The target was an excisionase family DNA-binding protein from Actinomycetes.

Target sequence (residues cited without a prefix): MSPCDHGDSDPTVALLSVEEAARRLGIGRTVCYRLISAGELESVTVGRLRRVPADAIPEYVSRLRASSRPLVQSAA

Starting antibody Fv (heavy chain H: and light chain L:, each numbered sequentially): VH: QVQLQQSGPGLVKPSQTLSLTCAISGDSSIDDEDFLNWIRQSPSRGLEWLGRILAYDPGANDYALSVKSRITINPDTSKNQFSLQLNSVTPEDTAVYYCARVGQEGNLHLAIWGQGTLVTVSS VL: DIQMTQSPSSLSASVGDRVTITCRASQTRSSKLAWYQQKPGKAPKLLIYAASKLGSGVPSRFSGSGSGTDFTLTISSLQPEDFATYYCQQRGLTITFGQGTKVEIK

A model of the two together, with the target as the first chain:
């Protein structure tokens, strides 16, 4: 069993590893890093570690759902 | 505190390869999860981002379209450094070159910069 | 690629003046915009991130606003140390900077 069991499935964890964020989004780690680098998925650094705030997941999904519809009228 | 120290030659001949190194010091090392960037600045083009790498996942590396065919950025974790190589340079590549990494979070903006290295491309 | 256009390219101002610099992105950039200050011989210094949030140690006379494609940096009362060049910067898969605005003593 992975030593990160609590982080993988614990809904109270406030800061996710990028791998856990990717898993929760159903995407690969590389894609998740690309979303982070493009500024689409919020991340923070804690020392040398990059983390994704847990509430960034639903926030990103919400924006993705909005962008899948015509956004011109709502953005204006 | 994290500091970036640049080194490399300041004069490069046309058609040669520009090579610079950025050393990371302080409480940090090249970490697999850090985005490491190169930027240059010239009077004619201003500030120009060249590319960024992620040592942990090179599939997340990205390069500016204007240099993508000529640029290589490599980590060297054993020396806690990363490098810039720009092939086939012309005088239009004359610029001050900066390495940079992201700082305090929320949005991955470049808050930690090296001191800059003027590289002149001239015969 | 995203184009960033700053206006004006340069301006002259006196200490105490209110200075406004604008930046227009070729595509919508609501929260991915930063402003940098650069003095001769120095690396750029982050002033504003996320369009409106002050960087660490940045005086409150600096403010950022805007969303979508139009963004503004304001210096409410220009100080002698504020004579510098200012750049906006957007971030996506690529990073692009505006061409800069030089703020000079009148």
């Amino acid at each position: 069993m992975s030593p990160c069991d609590h982080g993988d499935s614990d809904p109270t964890v406030a800061l996710l590893s990028v791998e856990e964020a990717a898993r929760r989004l159903g995407i690969g780690r590389t894609v998740c890093y690309r979303l982070i680098s493009a500024g689409e998925l919020e991340s923070v650094t804690v020392g040398r570690l990059r983390r994704v705030p847990a509430d960034a997941i639903p926030e990103y999904v919400s924006r993705l759902r909005a962008s899948s519809r015509p956004l011109v009228q709502s953005a204006a | 505190q994290v500091q970036l120290q640049q080194s490399g030659p300041g004069l490069v001949k046309p058609s040669q390869t520009l090579s610079l190194t950025c050393a990371i010091s302080g409480d940090s090392s090249i970490d697999d999860e850090d985005f490491l960037n190169w930027i240059r600045q010239s009077p004619s083009r201003g500030l120009e981002w060249l590319g960024r790498i992620l040592a942990y996942d090179p599939g997340a590396n990205d390069y500016a379209l204007s240099v993508k065919s000529r640029i290589t950025i490599n980590p060297d974790t054993s020396k806690n450094q990363f490098s810039l190589q720009l092939n086939s340079v012309t005088p239009e590549d004359t610029a001050v070159y900066y390495c940079a990494r992201v700082g305090q979070e929320g949005n991955l903006h470049l808050a930690i910069w090296g001191q800059g290295t003027l590289v002149t491309v001239s015969s | 690629d995203i184009q960033m256009t700053q206006s004006p390219s340069s301006l002259s101002a006196s200490v105490g003046d209110r200075v406004t610099i604008t930046c227009r992105a070729s595509q919508t950039r609501s929260s991915k915009l930063a402003w940098y200050q650069q003095k001769p011989g120095k690396a750029p210094k982050l002033l504003i991130y996320a369009a409106s949030k002050l960087g660490s140690g940045v005086p409150s006379r600096f403010s950022g606003s805007g969303s979508g494609t139009d963004f503004t940096l304001t210096i409410s009362s220009l100080q002698p140390e504020d004579f510098a060049t200012y750049y906006c910067q957007q971030r996506g898969l690529t990073i692009t900077f505006g061409q800069g605005t030089k703020v000079e003593i009148k």

All structures and effects described here were computed from models of the binding interface, not measured.

The first mutant was H:S29F + H:R52P. In the parent, H:Ser29 of CDR-H1 hydrogen-bonded to the target's Arg48, and H:Arg52 of CDR-H2 lay against Ser37. Predicted affinity fell sharply, and the complex could not be modelled with confidence. Phenylalanine lacks the serine hydroxyl and proline may have distorted CDR-H2, but the two effects could not be separated.

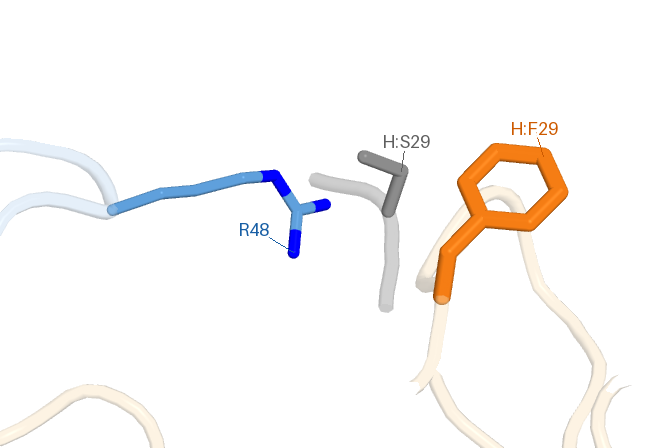
H:S29F is shown near Arg48, with the old side chain in gray, the new one in orange and the target in blue. Here and below, any dashes link polar atoms that lie close in one sampled model; the text goes by what most predictions agree on, which may be fewer bonds.

H:D31S changed a CDR-H1 aspartate that only grazed Arg48. Its effect was to reduce predicted binding greatly, leaving no reliable model of the complex. So marginal a contact did not explain so large a loss.

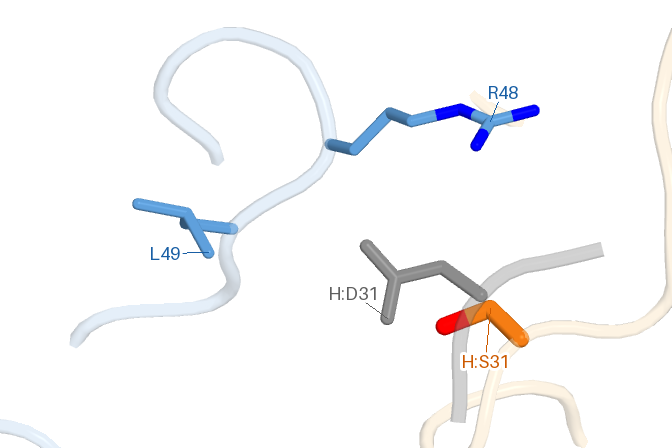
H:D31S is shown with Arg48 and Leu49.

H:F35I replaced a CDR-H1 ring that rested on Ser37, in a target helix. The computed verdict was much worse binding, with no dependable bound arrangement. Isoleucine is also hydrophobic, so the position probably needed the reach or flat shape of the ring.

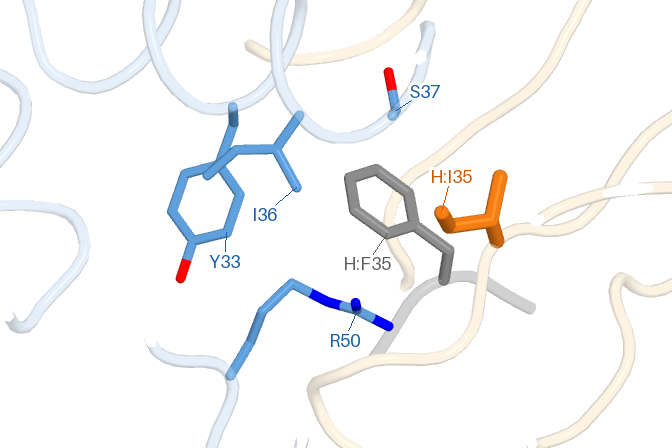
H:F35I is shown with Tyr33, Ile36, Ser37 and Arg50.

In H:S28D + H:D31N + L:R91H, both original heavy-chain residues lay at the fringe of Arg48, while L:Arg91 of CDR-L3 hydrogen-bonded to the Ser37 backbone. This mutant was a predicted loser. H:Asp28 stayed peripheral, H:Asn31 packed against Arg48 and bonded to its backbone, and L:His91 kept the Ser37 bond while reaching Ala38. However, H:Tyr56 lost its hold on Glu19, Arg29 and Tyr33, which may have outweighed the local gains.

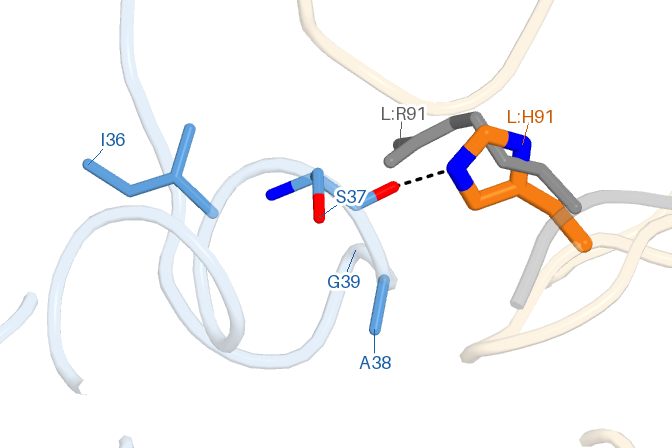
L:R91H is shown with Ile36, Ser37, Ala38 and Gly39.

H:G103P altered a CDR-H3 glycine that brushed Thr45. For this mutant, modelled binding deteriorated. The proline made no lasting contact, H:Ser29 lost Arg48, and H:Tyr56 lost Glu19 and Arg29. Stiffening the loop may have shifted how the whole antibody sat.

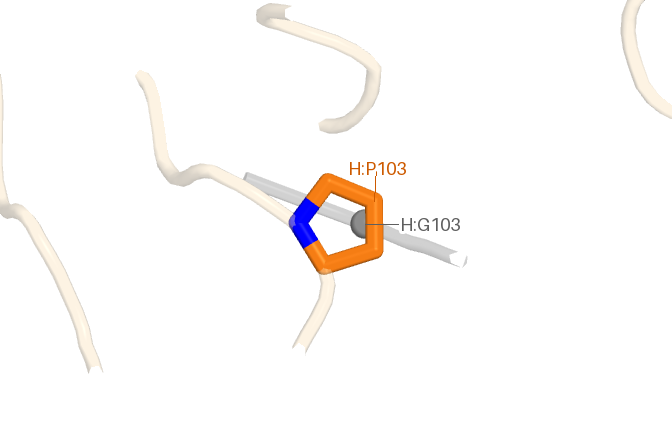
H:G103P is shown with the old binder laid onto the new pose and no target residue close enough to draw.

H:D34Y replaced a CDR-H1 aspartate that scarcely met Arg50. Predicted affinity increased, and the mutant became the parent. The tyrosine packed against Thr45 and Arg48 and hydrogen-bonded to Thr45 and the Gly47 backbone. H:Glu33 also settled against Leu49, although H:Ser29 gave up its bond to Arg48. A long ring with a polar tip appeared to suit this strand and loop, offering both a packing surface and hydrogen bonds.

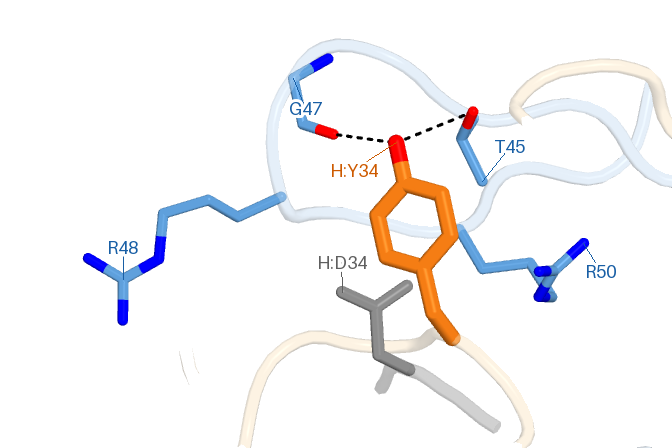
H:D34Y is shown with Thr45, Gly47, Arg48 and Arg50.

H:A60V + H:Q104N + L:L93W touched three loops. H:Ala60 had rested on Tyr33, H:Gln104 had made a backbone hydrogen bond with Thr45, and L:Leu93 had packed against Ala38. Together the mutations improved predicted binding, and all were carried forward. H:Val60 covered Thr30 as well as Tyr33, and L:Trp93 spread across Arg34, Leu35, Ala38 and Glu40. H:Asn104 hardly met Thr45, but neighbouring H:Glu105 now paired with it backbone to backbone. Fuller coverage of the helix was a plausible reason, though no single mutation could be credited.

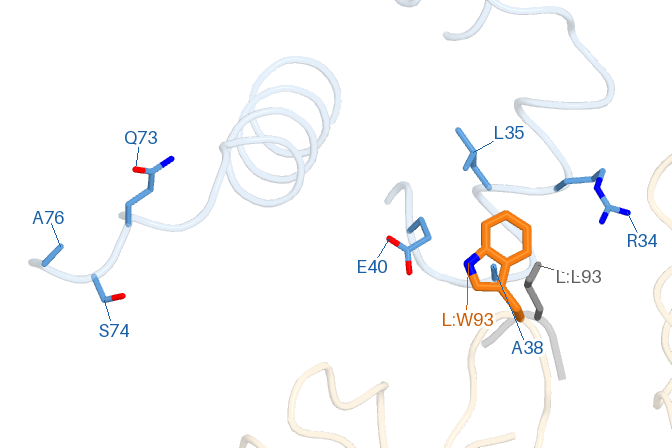
L:L93W is shown with nearby residues including Arg34, Leu35, Ala38 and Glu40.

L:G92L added a side chain to a CDR-L3 glycine that skimmed Ser37 and Ala38. The verdict was far weaker predicted binding. The leucine only brushed Ala38, Gly39 and Glu40, while the salt bridge from H:Asp62 to Arg34 and the bonds from H:Glu105 to Thr45 disappeared. Glycine's small size or backbone freedom probably helped seat the antibody.

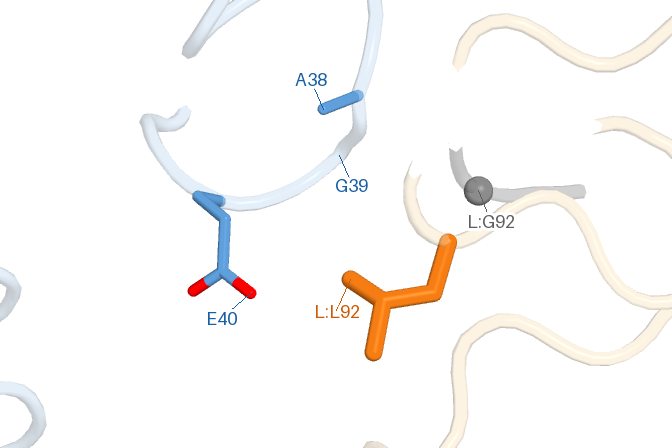
L:G92L is shown with Ala38, Gly39 and Glu40.

H:R52G + H:G59Y + L:G92P changed the arginine lying on Ser37, a CDR-H2 glycine whose backbone bonded to Arg34, and the same light-chain glycine. In the model it was a heavy loser. Neither new heavy-chain residue held a contact, and L:Pro92 merely grazed Ala38 and Glu40. Hydrogen bonds from H:Glu33 to Tyr33, H:Tyr34 to Thr45 and H:Asp57 to Thr30 were lost. The result fitted a need for H:Arg52 or L:Gly92 without isolating either.

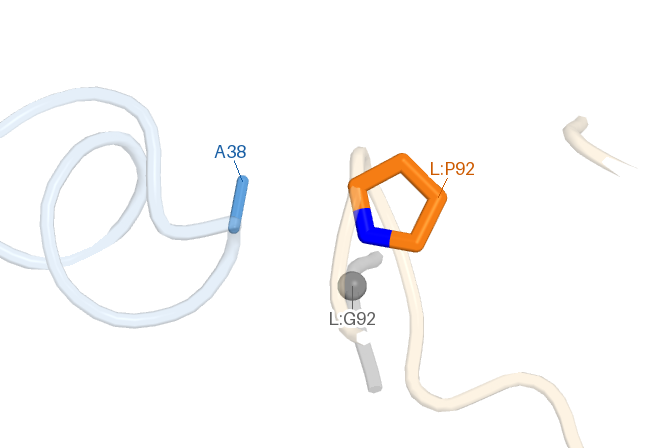
L:G92P is shown beside Ala38.

In H:D32W + L:K32Y + L:R91G, the original H:Asp32 formed a salt bridge with Arg48, L:Lys32 lightly touched Gly39, and L:Arg91 skirted the stretch from Ile36 to Gly39. Predicted binding deteriorated severely, and no trustworthy complex emerged. Removing the charge partner of Arg48 was one possible cause among several.

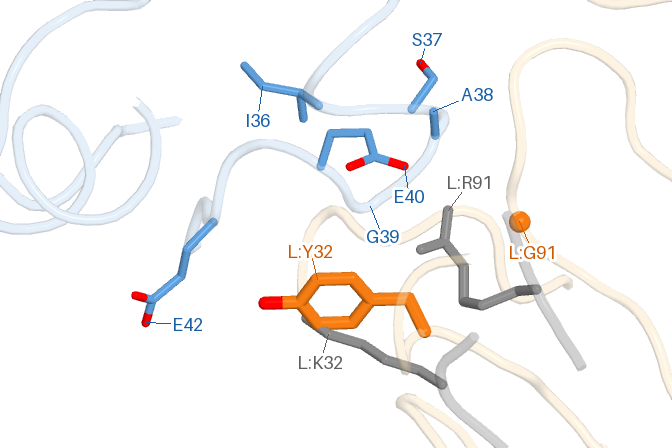
L:K32Y and L:R91G are shown with Ile36, Ser37, Ala38, Gly39, Glu40 and Glu42.

H:D57S + H:L108V shortened two side chains. H:Asp57 had formed a salt bridge with Arg29 and hydrogen-bonded to Thr30, whereas H:Leu108 only brushed Ile36, Gly39 and Arg50. Computed affinity dropped steeply, and the binding mode became uncertain. Serine cannot balance an arginine's charge, but the valine may also have contributed.

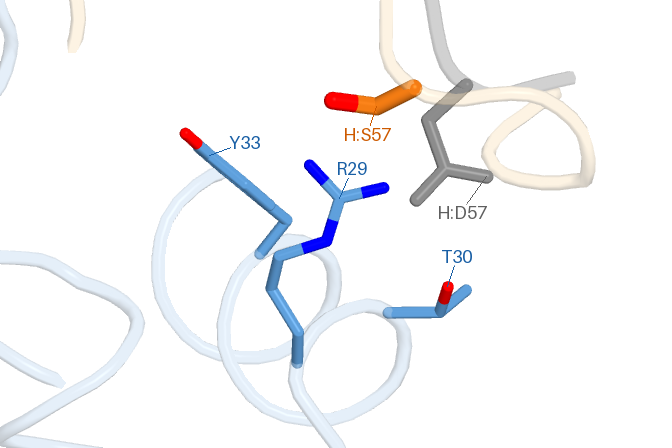
H:D57S is shown with Arg29, Thr30 and Tyr33, the mutant laid onto the parent's pose.

H:G59Y + L:R91L revisited the glycine bonded to Arg34 and the arginine skirting Ile36 to Gly39. The pair improved predicted binding and became the parent. H:Tyr59 made only glancing contact with Thr30 and Arg34, while L:Leu91 packed against Ala38 and H:Arg52 gained a hydrogen bond to the Ser37 backbone. Leucine plausibly suited the alanine's methyl group better than a charged side chain did, though its share of the gain was not isolated. H:G59Y, earlier part of a failed combination, was evidently tolerable in this one.

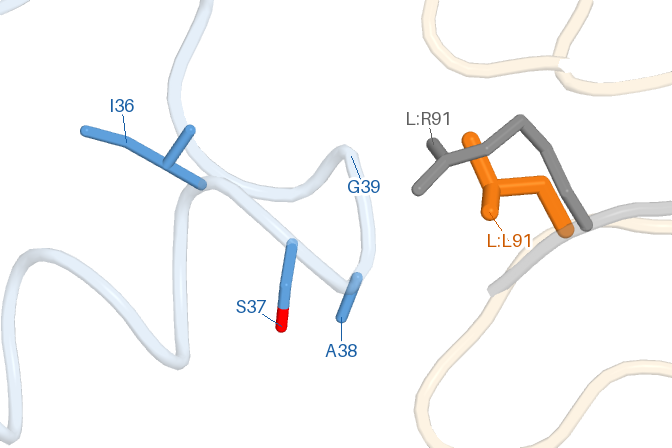
L:R91L is shown with Ile36, Ser37, Ala38 and Gly39.

H:D31Y + H:Y59R replaced an aspartate that now had no persistent contact and the tyrosine at the edge of Thr30 and Arg34. The modelled verdict was worse binding. H:Tyr31 found no partner either. H:Arg59 hydrogen-bonded to Thr30 but brought its positive charge close to Arg29, and repulsion may have cost more than the bond supplied.

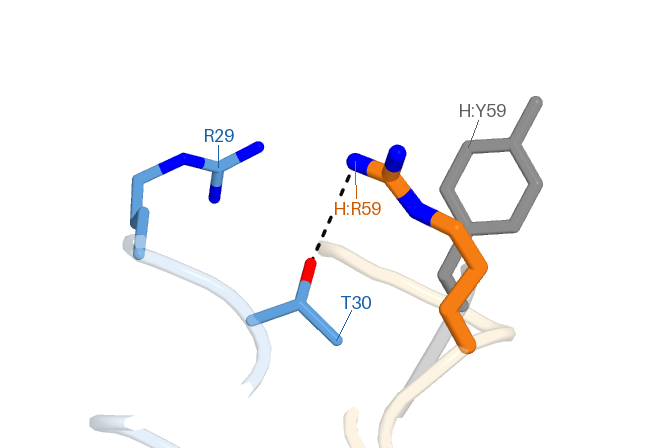
H:Y59R is shown with Arg29 and Thr30.

H:Y34S + H:N104T exchanged the tyrosine that engaged Thr45, Gly47 and Arg48, along with an asparagine at the margin of Thr45. It was a predicted loser by a wide margin. H:Ser34 made no stable contact. H:Thr104 formed a backbone bond with Thr45 and H:Ser29 regained Arg48, but H:Glu105 lost its backbone pairing and H:Phe35 left Arg50. A hydroxyl without the ring's reach was apparently insufficient.

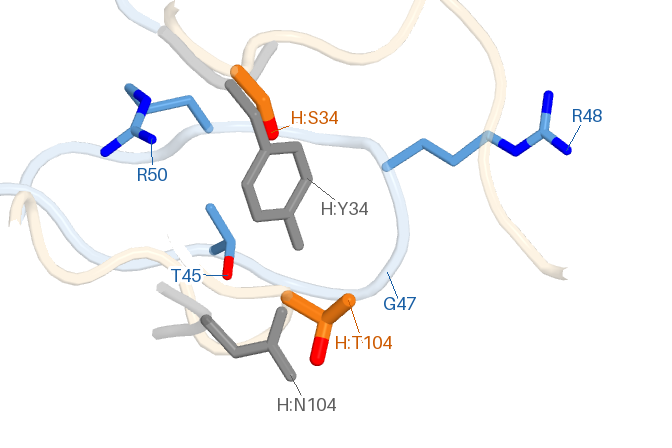
H:Y34S and H:N104T are shown with Thr45, Gly47, Arg48 and Arg50.

H:Y34G + H:L108I removed the same tyrosine and altered the leucine bordering Ile36, Gly39 and Arg50. Modelled binding again deteriorated greatly. H:Ile108 packed against Ser37, but H:Gly34 held nothing, H:Glu33 lost Leu49, and H:Glu105 released Thr45. Although another mutation was present, the pattern suggested that the tyrosine supported its neighbours' contacts too.

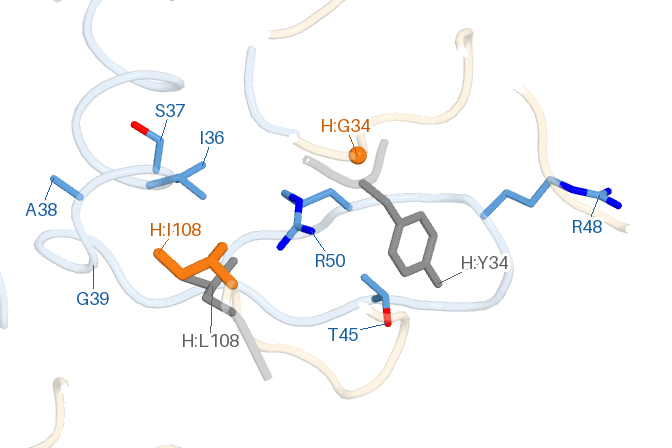
H:Y34G and H:L108I are shown with Ile36, Ser37, Thr45, Arg48, Arg50 and neighbouring residues.

H:G106N + H:L108V changed a CDR-H3 glycine that skimmed Ser43 and Val44, together with that same leucine. Predicted affinity decreased markedly. H:Asn106 made no steady contact, and H:Val108 only grazed Ile36. H:Asn107 picked up Ser43 and Val44, but H:Tyr34 lost its Thr45 bond and Arg48 packing, and H:Glu105 lost its backbone pairing. A rearranged CDR-H3 may have disturbed the grip on the strand.

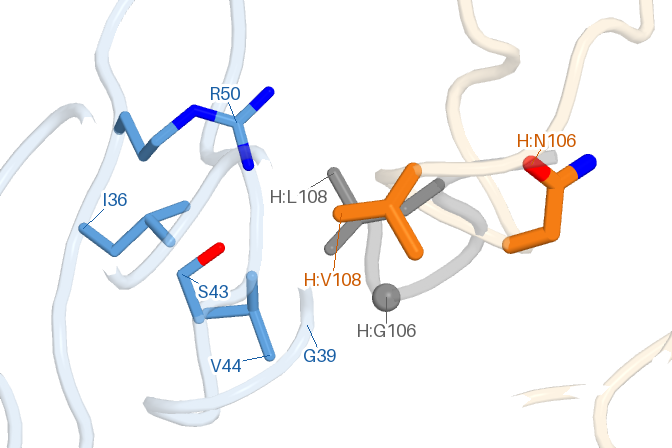
H:G106N and H:L108V are shown with Ile36, Gly39, Ser43, Val44 and Arg50.

The best design carried H:D34Y + H:G59Y + H:A60V + H:Q104N + L:R91L + L:L93W. Its interface was modelled with confidence, and it was predicted to bind far better than the starting antibody.

Final sequence: VH: QVQLQQSGPGLVKPSQTLSLTCAISGDSSIDDEYFLNWIRQSPSRGLEWLGRILAYDPYVNDYALSVKSRITINPDTSKNQFSLQLNSVTPEDTAVYYCARVGNEGNLHLAIWGQGTLVTVSS VL: DIQMTQSPSSLSASVGDRVTITCRASQTRSSKLAWYQQKPGKAPKLLIYAASKLGSGVPSRFSGSGSGTDFTLTISSLQPEDFATYYCQQLGWTITFGQGTKVEIK

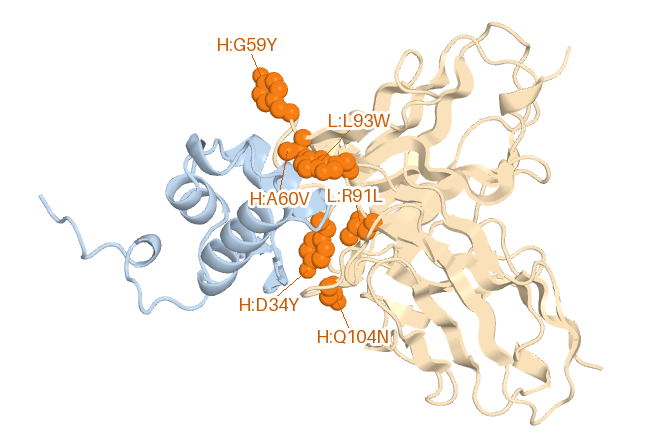
The whole final complex is shown with the target in pale blue, the binder in pale orange and the changed side chains as orange spheres.

The predictions favored a binder that held two parts of this target at once. Along the strands and loop from Thr45 to Arg50, they favored tyrosine at H:34, the only gain traced to a single mutation, supported by backbone hydrogen bonds from H:Glu33 and H:Glu105. Along the helix from Arg29 to Ala38, they favored broad hydrophobic cover: a ring at H:35 against Ile36 and Ser37, H:Leu54, H:Tyr56 and H:Val60 around Tyr33, and L:Leu91 and L:Trp93 over Ala38. Complementary charges framed these patches, with H:Asp32, H:Asp57 and H:Asp62 facing Arg48, Arg29 and Arg34, and L:Lys32 facing Glu40, while H:Arg52 bonded to the Ser37 backbone.

The predictions disfavored isoleucine at H:35, serine at H:31, proline at H:103 and added bulk at L:Gly92. On evidence from combined mutations only, they also argued against small residues at H:34, a positive charge near Arg29, loss of the acids at H:32 and H:57, and replacement of H:Arg52, H:Gly106 or H:Leu108. New contacts tended to be favored when the hold on both helix and strand survived, and even residues that hardly touched the target could be needed to preserve it.